Q: The target is an alpha-1,2-fucosyltransferase from Phocaeicola vulgatus: MSEKNQSLLKDIQNSNSVGVHIRRGDYMTKQNLVIFGNICTQKYYHDAIRIITEKVNDAVFYVFSDDISWVQTHLDIPNAVYVNWNTGESSIYDMYLMSSCKYNIIANSTFSYWAARLNKKTNMVIYPSKWYNTFTPDIFPESWCGI

The starting minibinder is: DDDDDDDDDDAEILEFYRDRLEELLEYAERVFRRNKRRLSPEHRRLIYENLIQQGREILRRFDRRLQ

Structure prediction before any mutation:
């Protein structure tokens, strides 16, 4: 694991860390918009962040996304750290880092779903209560917070 | 003079996460097989292809990193 990832892991472990996942890339194609689109909206992320900031003092938001540029221009994430260096085969380190956070805000994305499922120490997982536009499978632990 | 313990811990941590993911996927596959008759063909395809198969692709990424 790179020195950058080792340092970030230490910061995550020593803070009120919130892993935030935003999936946009292939979800914006016409085919994928029908199934996955308009679920993890700006409102979803703002509502999720508000829940955390109202409950947690000095939260640090570690932002994982395939479209960091969009996130920086469209979401107002307080105290944000953008994790934008784990590309390609190194993306498994993003999963490890997300699963090490004390809180998770996930997208309707397999990547962040499994990251949160691997997170045994999480204080709260916030997920979109609508998962596919056509239905929502019963895959969420009862301890998770659907919004 | 970097300590080789960090590299050993990295592989050990990744292997732990890889093994846990495999356990979760096996469980999810069992639940899917037991319940798939209650799902429409479209819902079966979404759960299997999007959730389970993508999870197995993540598992393959762990395996490639550990080689």
């Amino acid at each position: 694991m790179s020195e950058k990832n080792q340092s970030l892991l230490k910061d995550i472990q020593n803070s009120n860390s919130v892993g935030v996942h935003i999936r946009r890339g292939d979800y914006m194609t016409k085919q994928n918009l029908v199934i996955f689109g308009n679920i993890c909206t700006q409102k979803y992320y703002h509502d999720a962040i508000r829940i955390i900031t109202e409950k947690v003092n000095d939260a640090v938001f570690y932002v994982f996304s395939d479209d960091i540029s969009w996130v920086q221009t469209h979401l107002d994430i307080p105290n944000a750290v953008y994790v934008n260096w784990n590309t390609g085969e190194s993306s498994i380190y993003d999963m490890y880092l997300m699963s090490s956070c004390k809180y998770n805000i996930i997208a309707n994305s397999t990547f962040s779903y499994w990251a949160a499922r691997l997170n045994k120490k999480t204080n709260m997982v916030i997920y979109p209560s609508k998962w596919y536009n056509t239905f929502t499978p019963d895959i969420f632990p009862e301890s998770w917070c659907g919004i | 003079d970097d300590d080789d313990d960090d590299d050993d811990d990295d592989a050990e941590i990744l292997e732990f996460y890889r093994d846990r993911l495999e356990e979760l996927l096996e469980y999810a596959e069992r639940v899917f097989r037991r319940n798939k008759r209650r799902l429409s063909p479209e819902h079966r395809r979404l759960i299997y292809e999007n959730l389970i198969q993508q999870g197995r692709e993540i598992l393959r990424r762990f395996d490639r990193r550990l080689q």

Where does it sit?

A: Its two helices lie across a largely hydrophobic surface, running from the target's I92 and Y96 past W114 to F36 and F135. Structures and effects on binding are all computed, not measured. Each trial is compared with the parent, the best design so far. Numbered positions are the binder's, while named residues like W114 are the target's unless marked otherwise.

Q: What comes of A to E at position 28, L to H at position 46 and Q to I at position 54?

A: The design ranks far worse, and no reliable pose emerges. In the parent, position 28 grazes W114, position 54 rests on T110, and the leucine at 46 lies against I35, Y132 and F135. A polar histidine may suit that greasy patch poorly, but the substitutions cannot be separated.

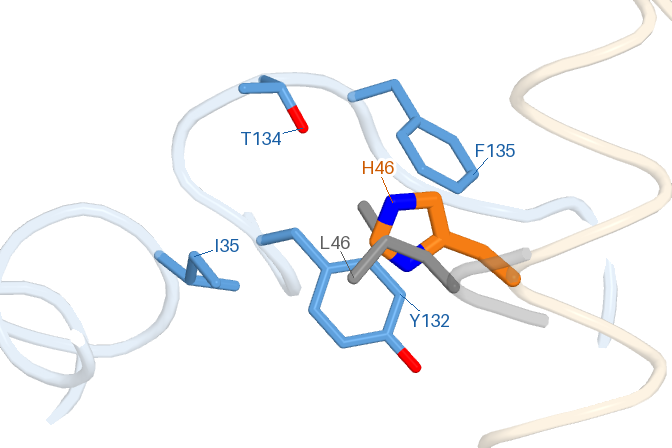
L to H at position 46 near target I35, Y132 and F135, with the old side chain gray, the new orange and target residues blue. Only one of the repeated predictions is pictured each time, with dashes for its possible hydrogen bonds; the text goes by what most predictions agree on, which may be fewer bonds.

Q: And D to S at position 6, L to R at position 21 and F to Y at position 62?

A: Predicted affinity falls sharply, leaving the placement uncertain. The parent's leucine covers W114, and its phenylalanine meets I92 and M95. Burying a charge or hydroxyl there could be costly. Position 6 only brushes Q6.

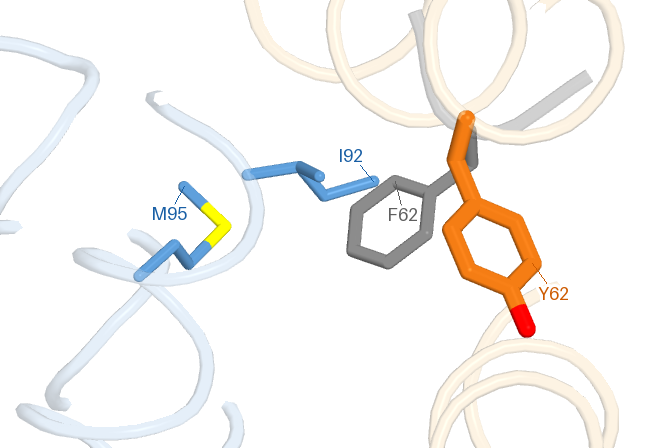
F to Y at position 62, beside target I92 and M95.

Q: How about I to L at position 47 and R to F at position 61, both in the second helix?

A: The modelled interface deteriorates greatly. Leucine keeps P137 but loses F135. Phenylalanine lies against E89 and I92 but cannot make arginine's hydrogen bond to S91, and the salt bridge from binder R64 to E89 disappears too.

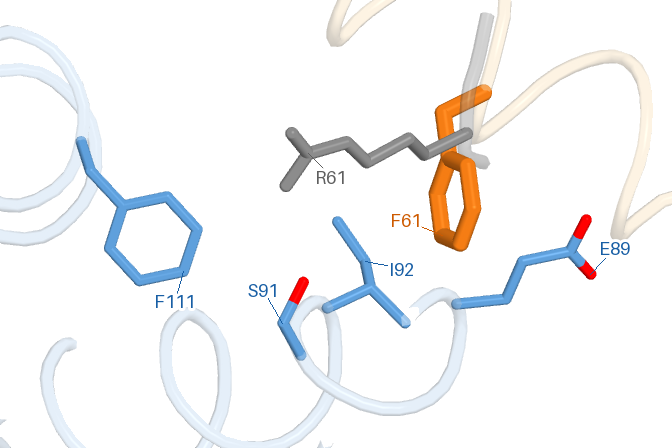
R to F at position 61, among target E89, S91, I92 and F111.

Q: What does L to H at position 51 do?

A: It ranks far better and becomes the parent. Leucine sits against Y113, W114 and I139, whereas histidine only skims T110 and Y132. This thinner contact does not explain the gain, though a polar ring may let the second helix settle differently.

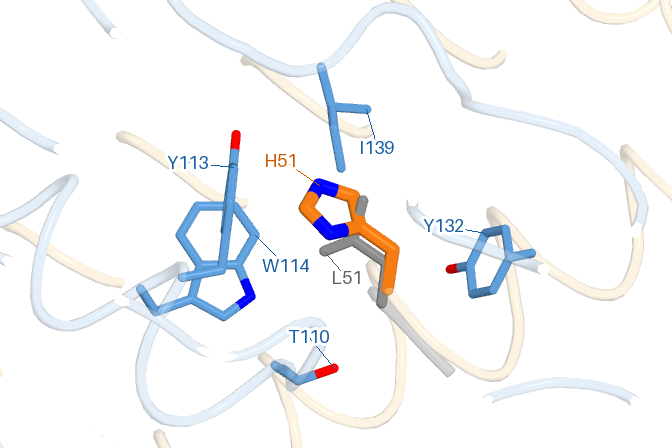
L to H at position 51, with target T110, Y113, W114, Y132 and I139.

Q: What about H to F at position 43, in the same helix?

A: Predicted affinity drops steeply. Histidine hardly reaches T134, while phenylalanine presses against V34, I35 and T134. The added hydrophobic contact may come at the expense of the fit elsewhere.

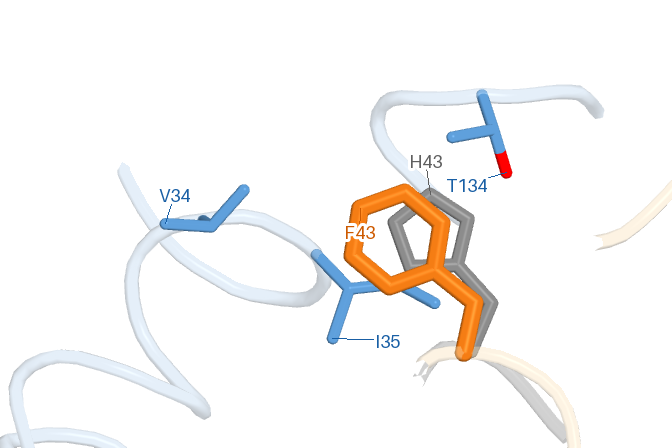
H to F at position 43 near target V34, I35 and T134, with the old binder overlaid on the new pose.

Q: Take F to R at position 62 with R to H at position 65.

A: That ranks far worse, with no dependable pose. Both original side chains lean on I92, and phenylalanine also covers M95. Putting a charge on that nonpolar patch is a plausible cause, though not an isolated one.

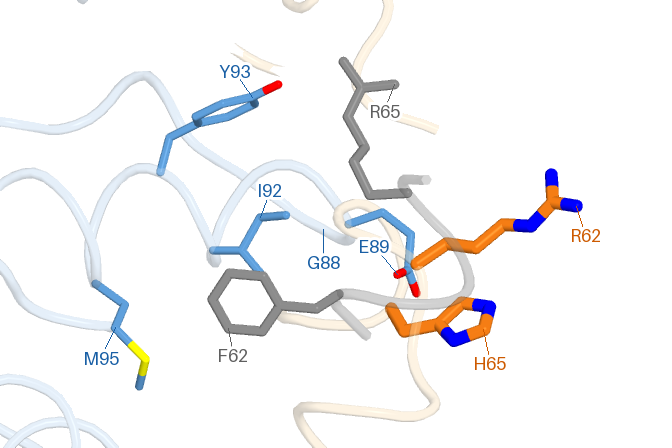
F to R at position 62 and R to H at position 65, overlaid on the parent's pose near target E89, I92, Y93 and M95.

Q: How do N to H at position 50 and R to L at position 65 fare?

A: The modelled interface deteriorates. Histidine keeps F36 and adds a hydrogen bond to Y132, and leucine touches Y93 as well as I92. However, binder L14 loses Y93 and binder L24 loses W114, so local gains may be offset along the first helix.

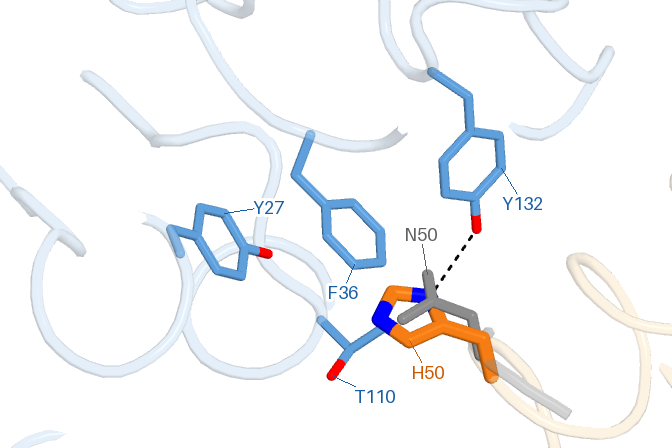
N to H at position 50, with target Y27, F36, T110 and Y132.

Q: And N to R at position 50 with R to K at position 61?

A: The ranking is essentially unchanged, so the parent stays. The new arginine forms a salt bridge with D26 but approaches the positive R23, effects that may cancel. Lysine retains the S91 hydrogen bond and adds the G88 backbone and I92.

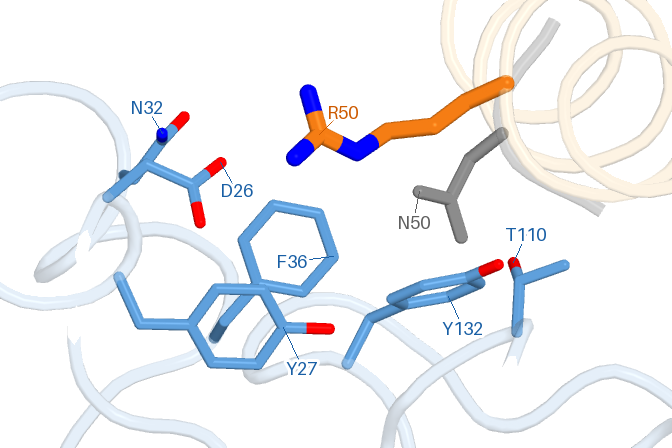
N to R at position 50, near target D26, Y27, F36 and Y132.

Q: What follows from Y to R at position 17 and R to K at position 64?

A: Predicted affinity falls. Tyrosine, in the first helix, lies against Y96, S99 and L118 and hydrogen-bonds to S99. Arginine keeps Y96 and bonds to S99 and S100, but leaves L118. Since lysine preserves the E89 salt bridge, the missing ring is the likelier cause.

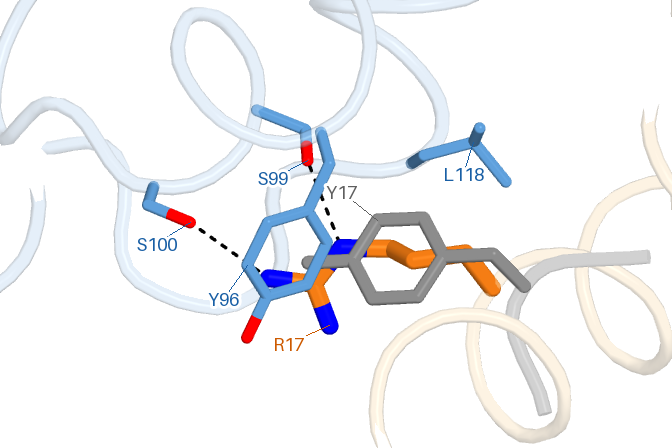
Y to R at position 17, beside target Y96, S99, S100 and L118.

Q: Consider D to S at position 7, L to A at position 21 and E to D at position 42.

A: Together they rank worse. Positions 7 and 42 have little or no target contact before or after. Alanine still touches W114 but no longer reaches L118, suggesting it underfills the space between them.

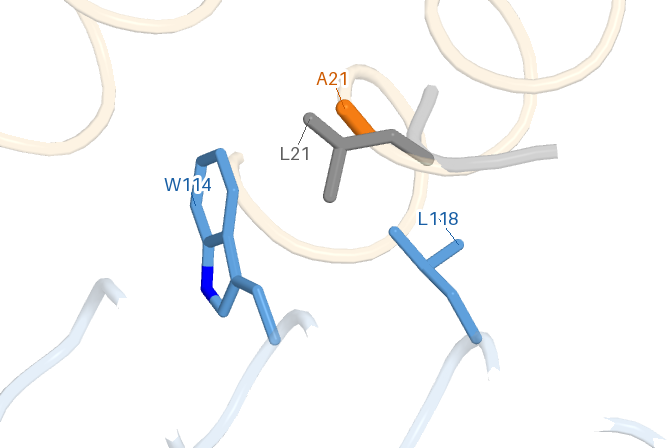
L to A at position 21, with target W114 and L118.

Q: What about H to I at position 43 and G to F at position 55?

A: The modelled interface deteriorates badly. Isoleucine gains I35 and T134. Phenylalanine meets W114, which glycine only grazes, and binder A28 gains that tryptophan while binder L25 loses it. The added bulk may disturb how the helices sit.

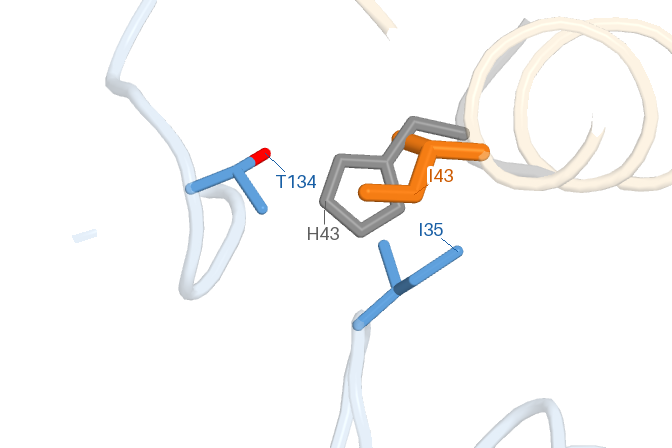
H to I at position 43 near target I35 and T134, with the old binder overlaid on the new pose.

Q: And H to F at position 51?

A: It ranks far worse. Phenylalanine contacts T110, Y113, W114 and I139, much as leucine does. Both hydrophobic residues trail histidine, suggesting that its polar nitrogens matter more than filling this pocket.

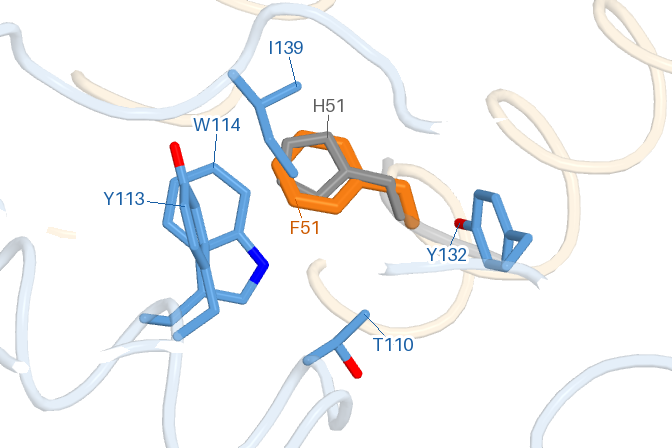
H to F at position 51, among target T110, Y113, W114, Y132 and I139.

Q: What happens with L to H at position 21?

A: Predicted affinity plunges, and the binder has no well-defined pose. Leucine's contact with W114 and L118 probably needs a nonpolar side chain of that size, which also fits the arginine and alanine trials.

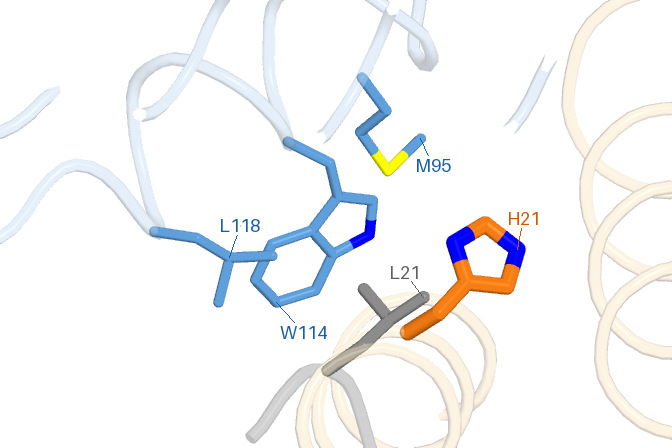
L to H at position 21, near target M95, W114 and L118.

Q: How does E to I at position 42, in the second helix, compare?

A: It ranks worse. Neither side chain makes lasting contact with the target, so the contacts offer no explanation.

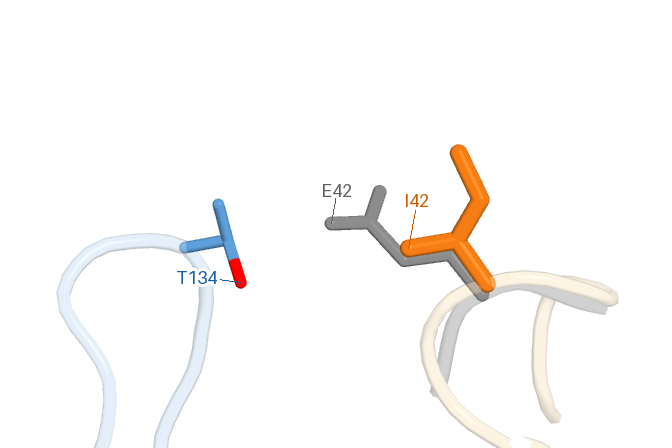
E to I at position 42, with target T134.

Q: And L to A at position 14, H to F at position 51 and R to Q at position 61?

A: The result is a far worse ranking and no trustworthy pose. The parent's leucine touches Y93, and its arginine bonds to S91. Phenylalanine at 51 is already damaging alone, so little can be concluded about the others.

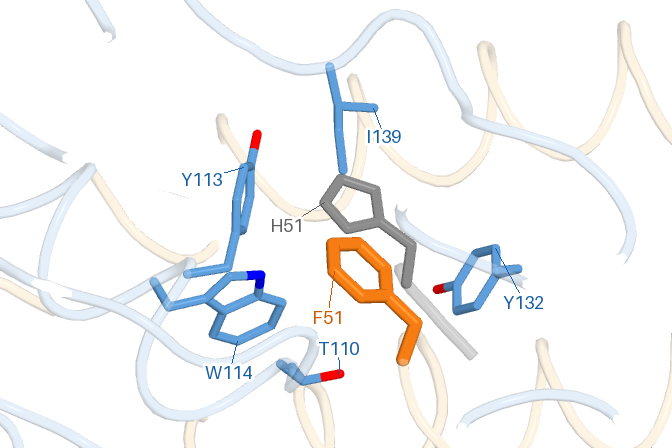
H to F at position 51, with target T110, Y113, W114, Y132 and I139.

Q: What about F to Y at position 16 with R to K at position 61?

A: Predicted affinity rises, and both carry forward. Position 16 stays clear of the target. Lysine keeps the S91 hydrogen bond and adds contact with I92, which may help, although it is never tested alone.

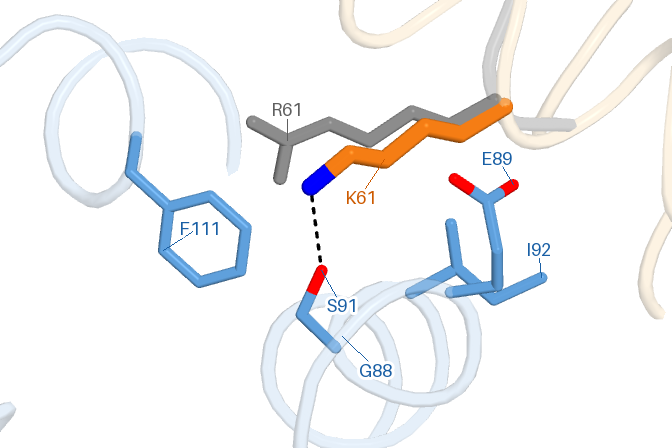
R to K at position 61, near target G88, E89, S91 and I92.

Q: And D to E at position 10, N to V at position 50 and L to V at position 59?

A: The modelled interface improves, making this the parent. The longer glutamate keeps hydrogen bonds to Y93 and the M1 backbone, and now also rests against Y93. At 50, valine gives up bonds to T110 and Y132 to nestle against Y27 and F36. Valine at 59 newly touches W114, and binder Q54 bonds to D26. No single substitution can take the credit.

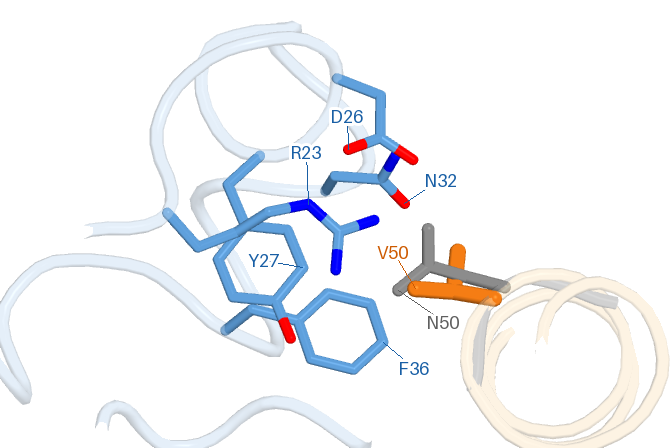
N to V at position 50 near target R23, D26, Y27 and F36, with the old binder overlaid on the new pose.

Q: Which design is best overall?

A: That one, which ranks far better than the start and has a confidently predicted interface: DDDDDDDDDEAEILEYYRDRLEELLEYAERVFRRNKRRLSPEHRRLIYEVHIQQGREIVRKFDRRLQ

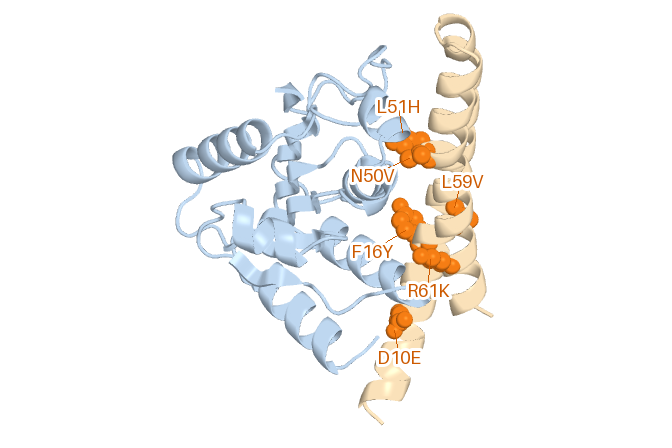
The final complex, target pale blue and binder pale orange, with side chains that differ from the start as orange spheres.

Q: What does this target want from a binder?

A: The predictions favor hydrophobic anchors beside well-placed polar groups. Leucine at 21 covers M95, W114 and L118, tyrosine at 17 meets Y96 and S99, and phenylalanine at 62 sits on I92 and M95. Histidine at 51 is the clearest single gain, and in the final model it hydrogen-bonds to Y27, Y132 and the N108 backbone.

With less certainty, they favor valine at 50 against Y27 and F36, glutamate at 10 near Y93, lysine at 61 bonding to S91, and a positive charge at 64 facing E89.

They argue against polar or undersized residues at 21, large hydrophobic ones at 43 and 51, and isoleucine at 42. Extra contact alone does not reliably raise predicted affinity.